Side-chain substitutions in a minibinder against a Clostridium Se/S carrier-like protein

The starting design is a 91-residue minibinder that lays two helices and their connecting loop against a helix of the target and the neighbouring strands and loops. The target is a putative Se/S carrier protein-like domain-containing protein from Clostridium, possibly just one domain of it. Nothing here is measured experimentally; structures and binding effects alike are computational predictions.

Target sequence: MKDLNVCIIAFPSTSESVNLYKVLKNKRYNVVMIQTPCTISAGCARSIEIKENDLENIINEIKTNNIEIRGIFRKALSESTRRYYYEELSF

Starting design: NDNPPPNPALYRKEVRDYHMLAREVLGDPRFTQEEKLGVLISVFHIVMRAKGVKRARRRRLLRRARRALRPAVRRKDGRAVLRIIDRFLNQ

Predicted starting complex, target first:
């Protein structure tokens, strides 16, 4: 079960997710490659889960390495349904 | 039709890159075993949905995928993929 204080990076292709994952592992970020949550994308897409505290630095890595992403989402808890949901971030 | 059609350009890219992604990910110690299997399962589902792949080419890909995905038998999604492969190859 995943903690709060995480963000999910979604990608237009599996190749882009693999590319960013390698960059982040080389720089020793604490990241996990996961299946993209169904509420974000149907199917078997790959995403990278990151710590929210690393978000600004990882955005800079994405830009520096010219990696295409689909979006970044914060994991949040709905108090009314007590279910997790994903909120797309603007930046 | 339950879902909109897949993006054909995205599927063609994933099919072209499948063998490179499989070799690259399987040999990379930065990926955990579970991450390796998840990537292979995701790319496999994309390849299976691809249009215009000749039957002989798809059969070759399925035989290679069966070998690479053998450890995934302990996963629910891996068992589902292996059943699809066996069904196709027994036709």
């Amino acid at each position: 079960m995943k903690d709060l204080n995480v963000c999910i990076i979604a990608f237009p292709s599996t190749s882009e997710s693999v590319n960013l994952y390698k960059v982040l592992k080389n720089k020793r970020y604490n990241v996990v490659m996961i299946q993209t949550p169904c509420t974000i994308s149907a199917g078997c897409a790959r995403s990278i889960e990151i710590k929210e505290n690393d978000l600004e630095n990882i955005i800079n890595e994405i830009k520096t390495n010219n990696i295409e992403i689909r979006g970044i989402f914060r994991k949040a808890l709905s108090e009314s349904t007590r279910r997790y949901y994903y909120e797309e971030l603007s930046f | 039709n339950d879902n909109p059609p897949p993006n054909p350009a995205l599927y063609r890219k994933e099919v072209r890159d499948y063998h490179m992604l499989a070799r690259e990910v399987l040999g990379d110690p930065r990926f955990t075993q579970e991450e390796k299997l998840g990537v292979l399962i995701s790319v496999f589902h994309i390849v299976m949905r691809a249009k215009g792949v000749k039957r002989a080419r798809r059969r070759r890909l399925l035989r290679r995928a069966r070998r690479a995905l053998r450890p995934a038998v302990r996963r629910k999604d891996g068992r589902a993929v292996l059943r699809i492969i066996d069904r196709f190859l027994n036709q």

On the binder's first helix, Leu21 lies against target Thr14, Ser15 and Val18, while Lys13 and Glu24 form salt bridges with target Glu16 and Lys22. In the loop, Phe31 nestles among target Val18, Tyr21, Lys22 and Met33. The second helix runs from Glu35, beside target Tyr21 and Met33, to Ser42 and His45 at target Cys44. Each mutant carries a substitution in the binder and is compared with the incumbent, the best design so far, from which it is made.

1. Valine 43 to asparagine scores far below the incumbent. Val43, on the second helix, rests against target Thr14, and with asparagine there the binder cannot be placed with confidence. A polar amide probably pays too much to shed its water in this spot.

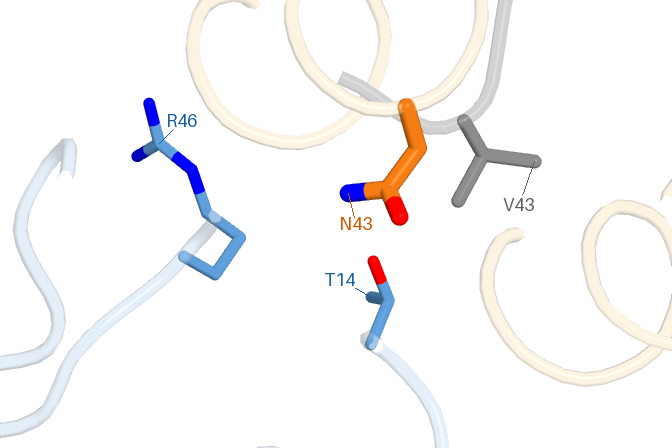
Valine 43 (gray, the old side chain) to asparagine (orange, the new), overlaid on the earlier pose, with target Thr14 and Arg46 in blue. Here and below, any dashes link polar atoms that lie close in one sampled model; the text goes by what most predictions agree on, which may be fewer bonds.

2. Glutamate 35 to asparagine also scores far below. Glu35 lies against target Tyr21 and Met33, hydrogen bonding to the tyrosine and to the methionine's backbone. The mutant has no reliable pose, plausibly because the shorter, neutral asparagine cannot span both partners.

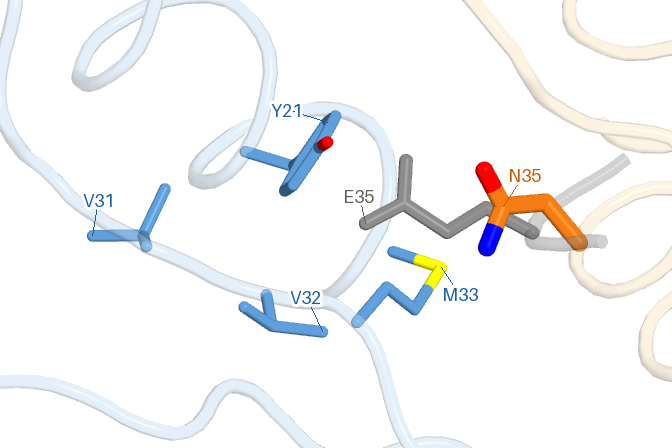
Glutamate 35 to asparagine, overlaid on the earlier pose, with target Tyr21, Val31, Val32 and Met33.

3. Changing leucine 21 to lysine puts the score far below the incumbent's. Leucine covers target Thr14, Ser15 and Val18, whereas lysine yields no convincing complex. The likely cost is burying a charge against a largely nonpolar surface.

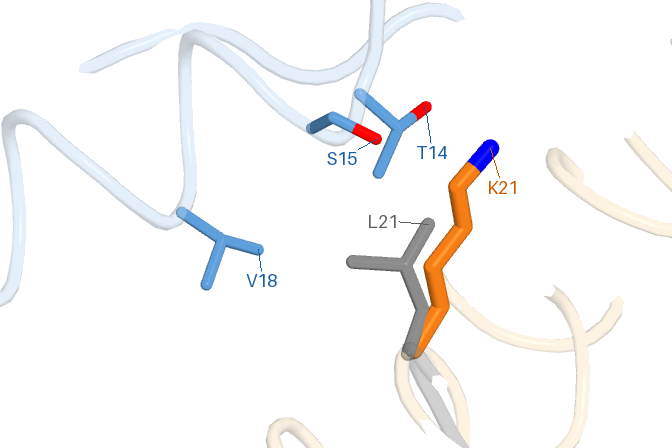
Leucine 21 to lysine, overlaid on the earlier pose, with target Thr14, Ser15 and Val18.

4. Glutamate 35 to methionine scores far below, and the binder's placement is uncertain. Methionine has roughly the reach of glutamate but cannot reproduce its hydrogen bonds to target Tyr21 and the Met33 backbone. Taken with asparagine, this suggests that the position needs both length and a polar tip.

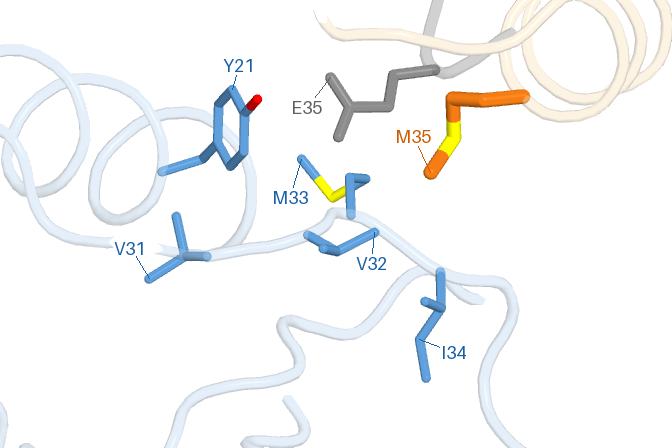
Glutamate 35 to methionine, with target Tyr21 and Val31 through Ile34.

5. With valine 39 to glutamine, the mutant scores far below the incumbent. Val39, on the second helix, leans on target Arg46; with glutamine, no trustworthy pose emerges. A longer, polar side chain seems ill suited to this close approach.

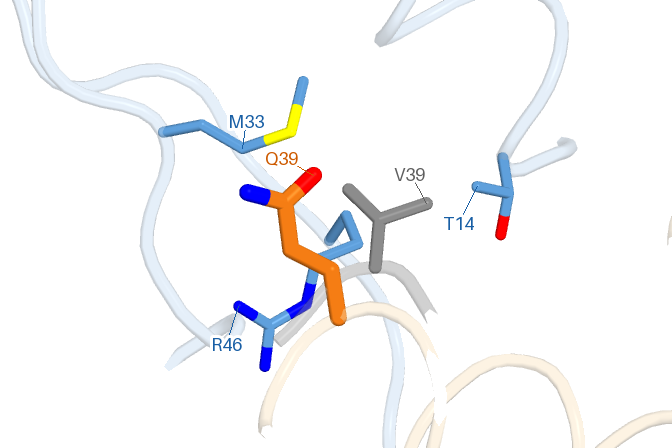
Valine 39 to glutamine, overlaid on the earlier pose, with target Thr14, Met33 and Arg46.

6. Phenylalanine 31 to arginine scores far below. The ring fills the space between target Val18, Tyr21, Lys22 and Met33, and the mutant finds no settled position. Arginine presumably sacrifices that hydrophobic fit while bringing a positive charge close to the target's lysine.

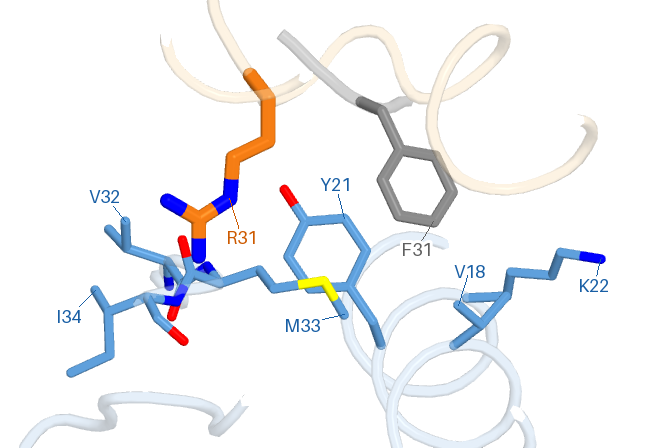
Phenylalanine 31 to arginine, overlaid on the earlier pose, with target residues including Val18, Tyr21, Lys22 and Met33.

7. Arginine 30 to phenylalanine scores about level with the incumbent. This loop arginine touches target Lys22, Lys25 and Asn26, hydrogen bonding to the last but sitting near the like charge of the first. Phenylalanine keeps the packing on Lys25 and Asn26, losing both the repulsion and the hydrogen bond. Binder Asp28 gains a salt bridge with target Lys22, and binder Pro6 meets target Pro12. Gains and losses may cancel, and the starting design stays.

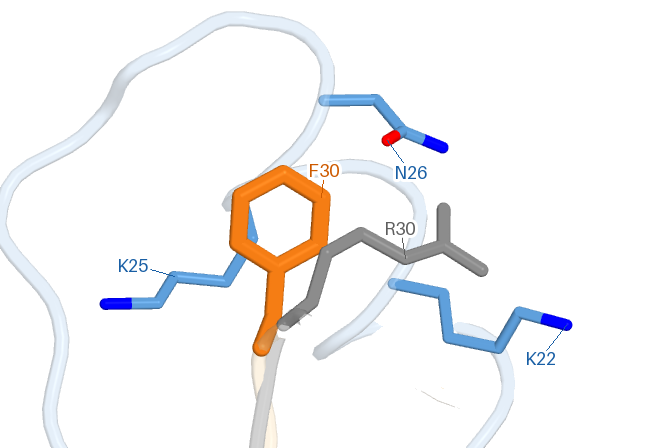
Arginine 30 to phenylalanine, with target Lys22, Lys25 and Asn26.

8. Methionine 20 to arginine scores far above the incumbent and replaces it. Met20, on the first helix, has no steady contact with the target, and arginine only grazes target Ser15. Arginine may suit a wet interface rim better than methionine does, but the contacts do not explain so large a gain.

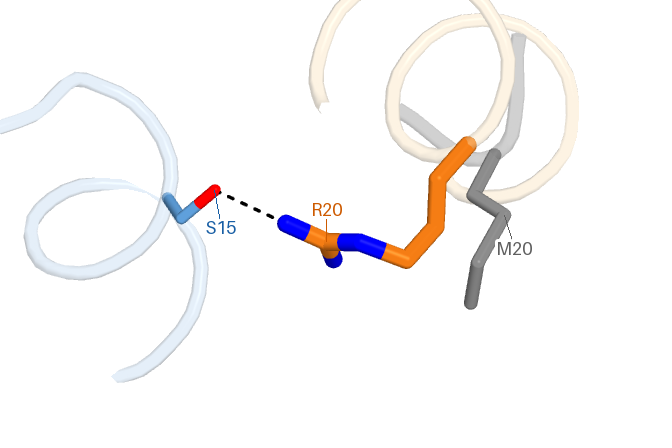
Methionine 20 to arginine, with target Ser15.

9. Valine 39 to isoleucine, made with Arg20 in place, scores below the incumbent. In this background Val39 sits against target Val18 and Met33. Isoleucine keeps both contacts, but binder Phe31 loses its contact with target Met33, so the extra carbon may crowd a patch the two binder residues share.

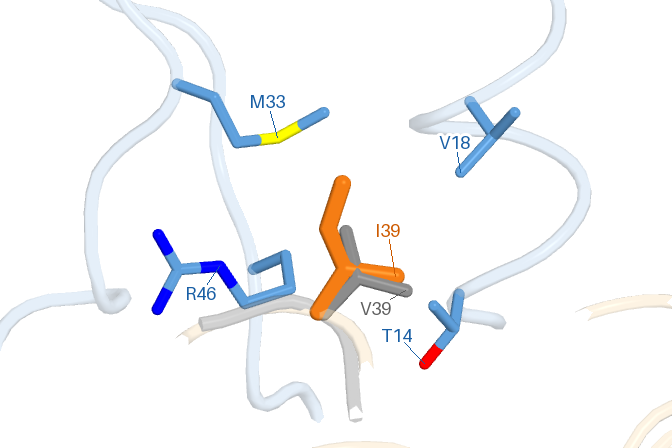
Valine 39 to isoleucine, with target Thr14, Val18, Met33 and Arg46.

10. For glutamate 24 to phenylalanine, the score falls far below the incumbent's. Glu24 pairs with target Lys22, and the mutant cannot be reliably positioned. The simplest reading is that the salt bridge matters and a bulky, uncharged ring cannot stand in for it.

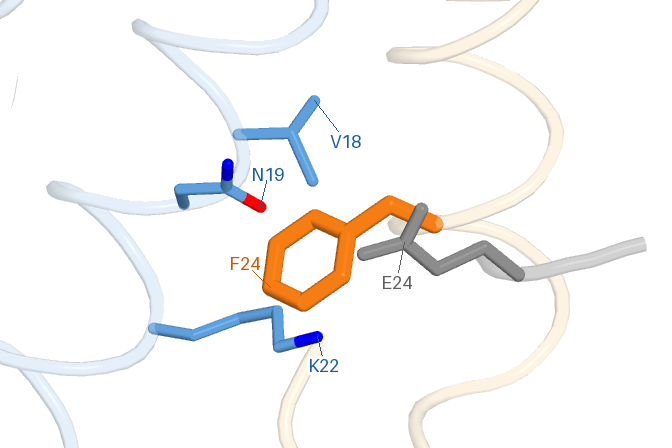
Glutamate 24 to phenylalanine, overlaid on the earlier pose, with target Val18, Asn19 and Lys22.

11. Valine 43 to alanine scores above the incumbent and is carried forward with Arg20. Alanine only brushes target Thr14, but binder Val39 now reaches that threonine. Binder Leu21 gives up its packing on target Ser15, as does binder Arg30 on target Asn26. A smaller side chain may let the second helix settle more comfortably, which also fits the poor showing of the larger, polar asparagine.

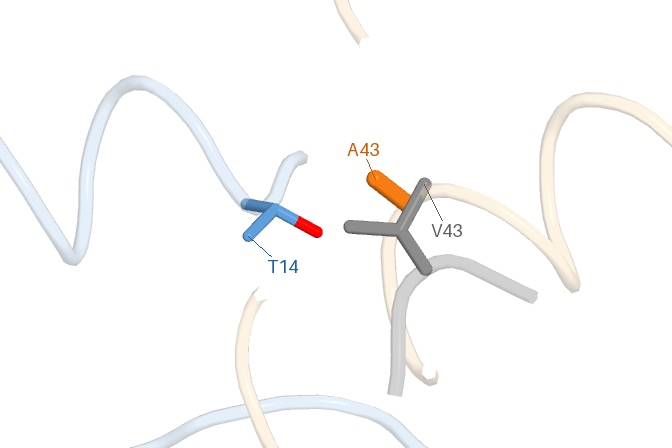
Valine 43 to alanine, with target Thr14.

12. Leucine 21 to valine scores far below. Leucine now spans target Thr14 and Val18, while valine touches Thr14 and Ser15 and misses Val18. Binder Glu35 also loses its bond to the target Met33 backbone, although binder Arg30 regains its packing on target Asn26. Being hydrophobic is apparently not enough without leucine's reach.

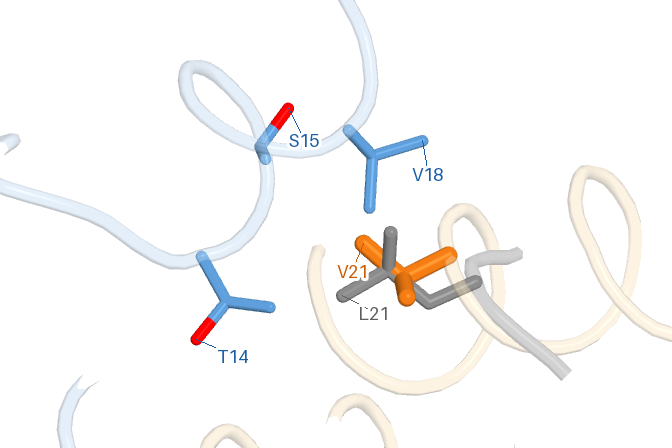
Leucine 21 to valine, with target Thr14, Ser15 and Val18.

13. Glutamate 35 to asparagine, now alongside Arg20 and Ala43, again scores far below the incumbent. Glutamate still links target Tyr21 to the Met33 backbone, and asparagine again leaves the complex poorly defined. The gains elsewhere evidently do not cover this loss.

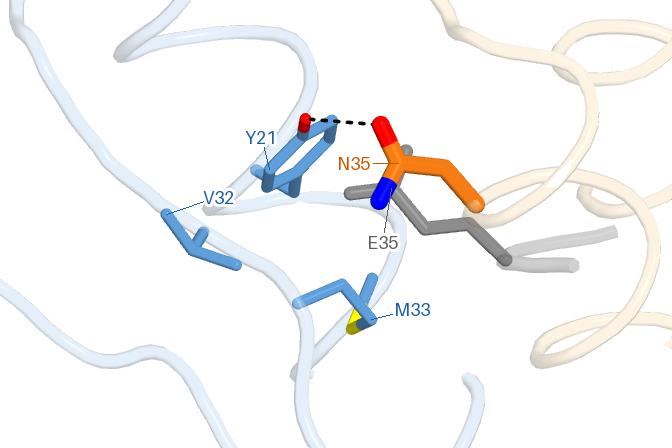
Glutamate 35 to asparagine, with target Tyr21, Val32 and Met33.

14. Taking leucine 21 to serine gives a score far below the incumbent's, with no dependable pose. Serine is both short and polar, so it probably offers little to the methyl groups of target Thr14 and Val18 that leucine covers.

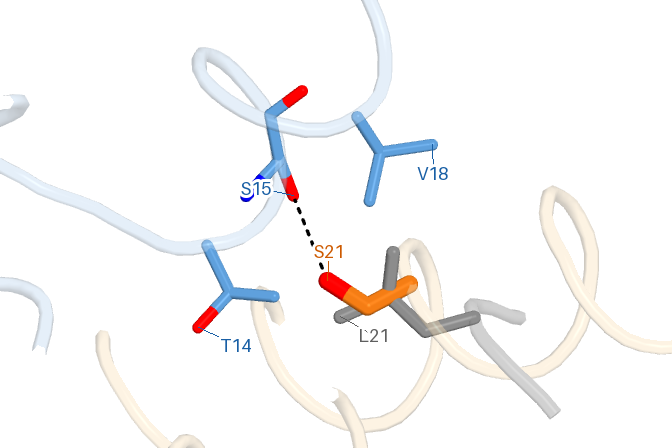
Leucine 21 to serine, with target Thr14, Ser15 and Val18.

15. Leucine 21 to threonine likewise scores far below. Threonine scarcely meets target Thr14 and does not reach Val18. The losses spread: binder Phe31 leaves target Met33, binder Ile41 leaves target Cys44, and binder Ser42 loses its hydrogen bond to target Thr14. Leu21 thus appears to help seat the loop and second helix as well as its own.

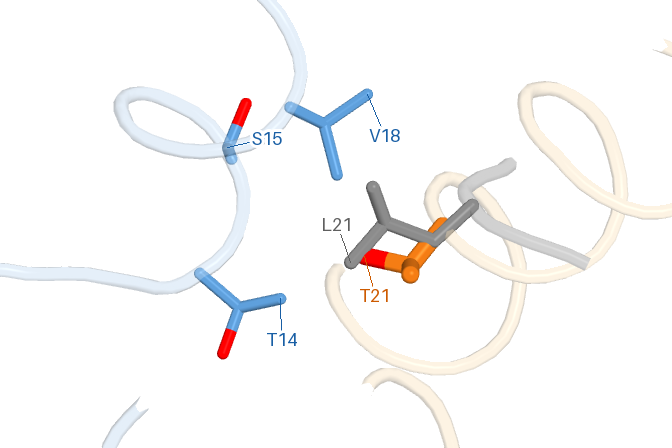
Leucine 21 to threonine, with target Thr14, Ser15 and Val18.

16. Isoleucine 46 to glutamate scores above the incumbent and joins Arg20 and Ala43. Ile46, further along the second helix, makes only glancing contact with target Thr14. Glutamate hydrogen bonds to both the backbone and the side chain of that residue. Thr14 begins a target helix, where backbone amides tend to lack partners, so a carboxylate is plausibly a good cap.

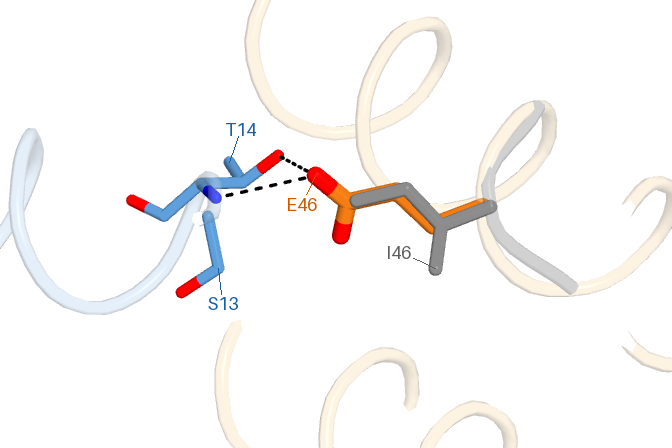
Isoleucine 46 to glutamate, with target Ser13 and Thr14.

17. Glutamate 35 to asparagine, with Glu46 also present, scores far below the incumbent. This time the binder adopts a shifted pose, in which Asn35 bonds to the target Met33 backbone but has no hold on Tyr21. Binder Lys13 and Asp17 pick up contacts along target Ser13 to Ser15. Meanwhile binder Arg20 loses a hydrogen bond to target Ser15, binder Leu21 leaves target Thr14, and binder Glu24 parts from target Lys22. The glutamate seems to help keep the whole interface in register.

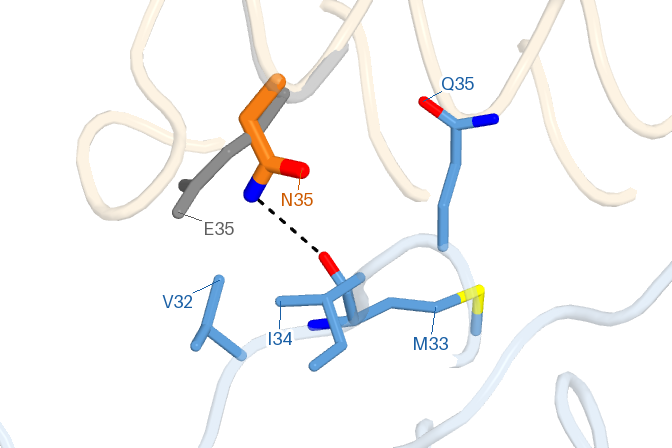
Glutamate 35 to asparagine, with the old binder overlaid on the new pose, beside target Val32, Met33, Ile34 and Gln35.

18. Glutamine 33 to phenylalanine scores about even with the incumbent and is not kept. The position lies early in the second helix, and neither side chain makes lasting contact with the target, which probably explains the indifference.

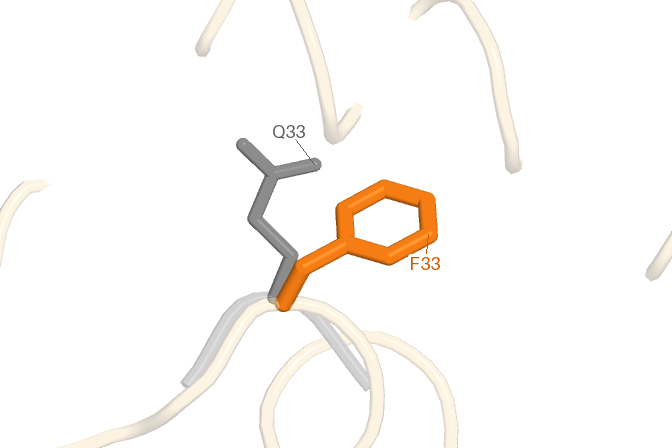
Glutamine 33 to phenylalanine, with no target residue near enough to draw.

The best design overall is mutant 16, which combines methionine 20 to arginine, valine 43 to alanine and isoleucine 46 to glutamate. It scores far above the starting design, and its interface is predicted with confidence.

Final design: NDNPPPNPALYRKEVRDYHRLAREVLGDPRFTQEEKLGVLISAFHEVMRAKGVKRARRRRLLRRARRALRPAVRRKDGRAVLRIIDRFLNQ

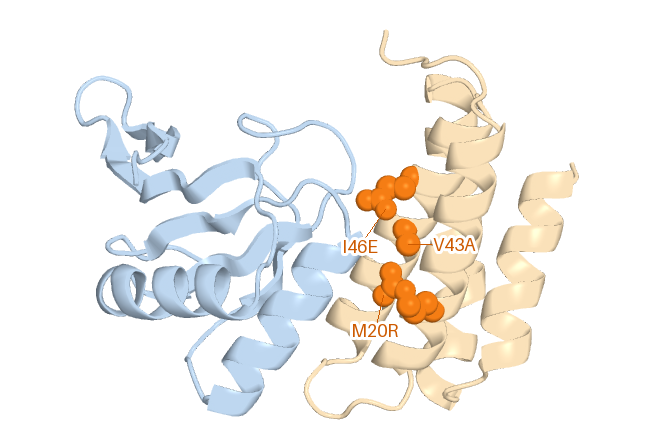
The whole final complex, with the target pale blue, the binder pale orange, and the substituted Arg20, Ala43 and Glu46 as orange spheres.

Against this target, the predictions favor a closely fitted hydrophobic centre over target Thr14, Val18, Tyr21 and Met33. The binder supplies it with leucine at 21, long enough to reach target Val18, an aromatic ring at 31 and a compact valine at 39, with a small alanine preferred at 43.

Around that centre they favor long polar side chains on the binder: Glu24 for target Lys22, Glu35 for target Tyr21, Glu46 for target Thr14, and Arg20, which in the final model hydrogen bonds to target Ser15. Binder Ile41, Ser42 and His45 hold target Cys44, though no mutant tests them, while positions 30 and 33 accept phenylalanine without benefit. The predictions argue against shortening Leu21 or enlarging Val39, putting a positive charge at 21 or 31 or an amide at 43, and giving up the glutamate at 24 or 35.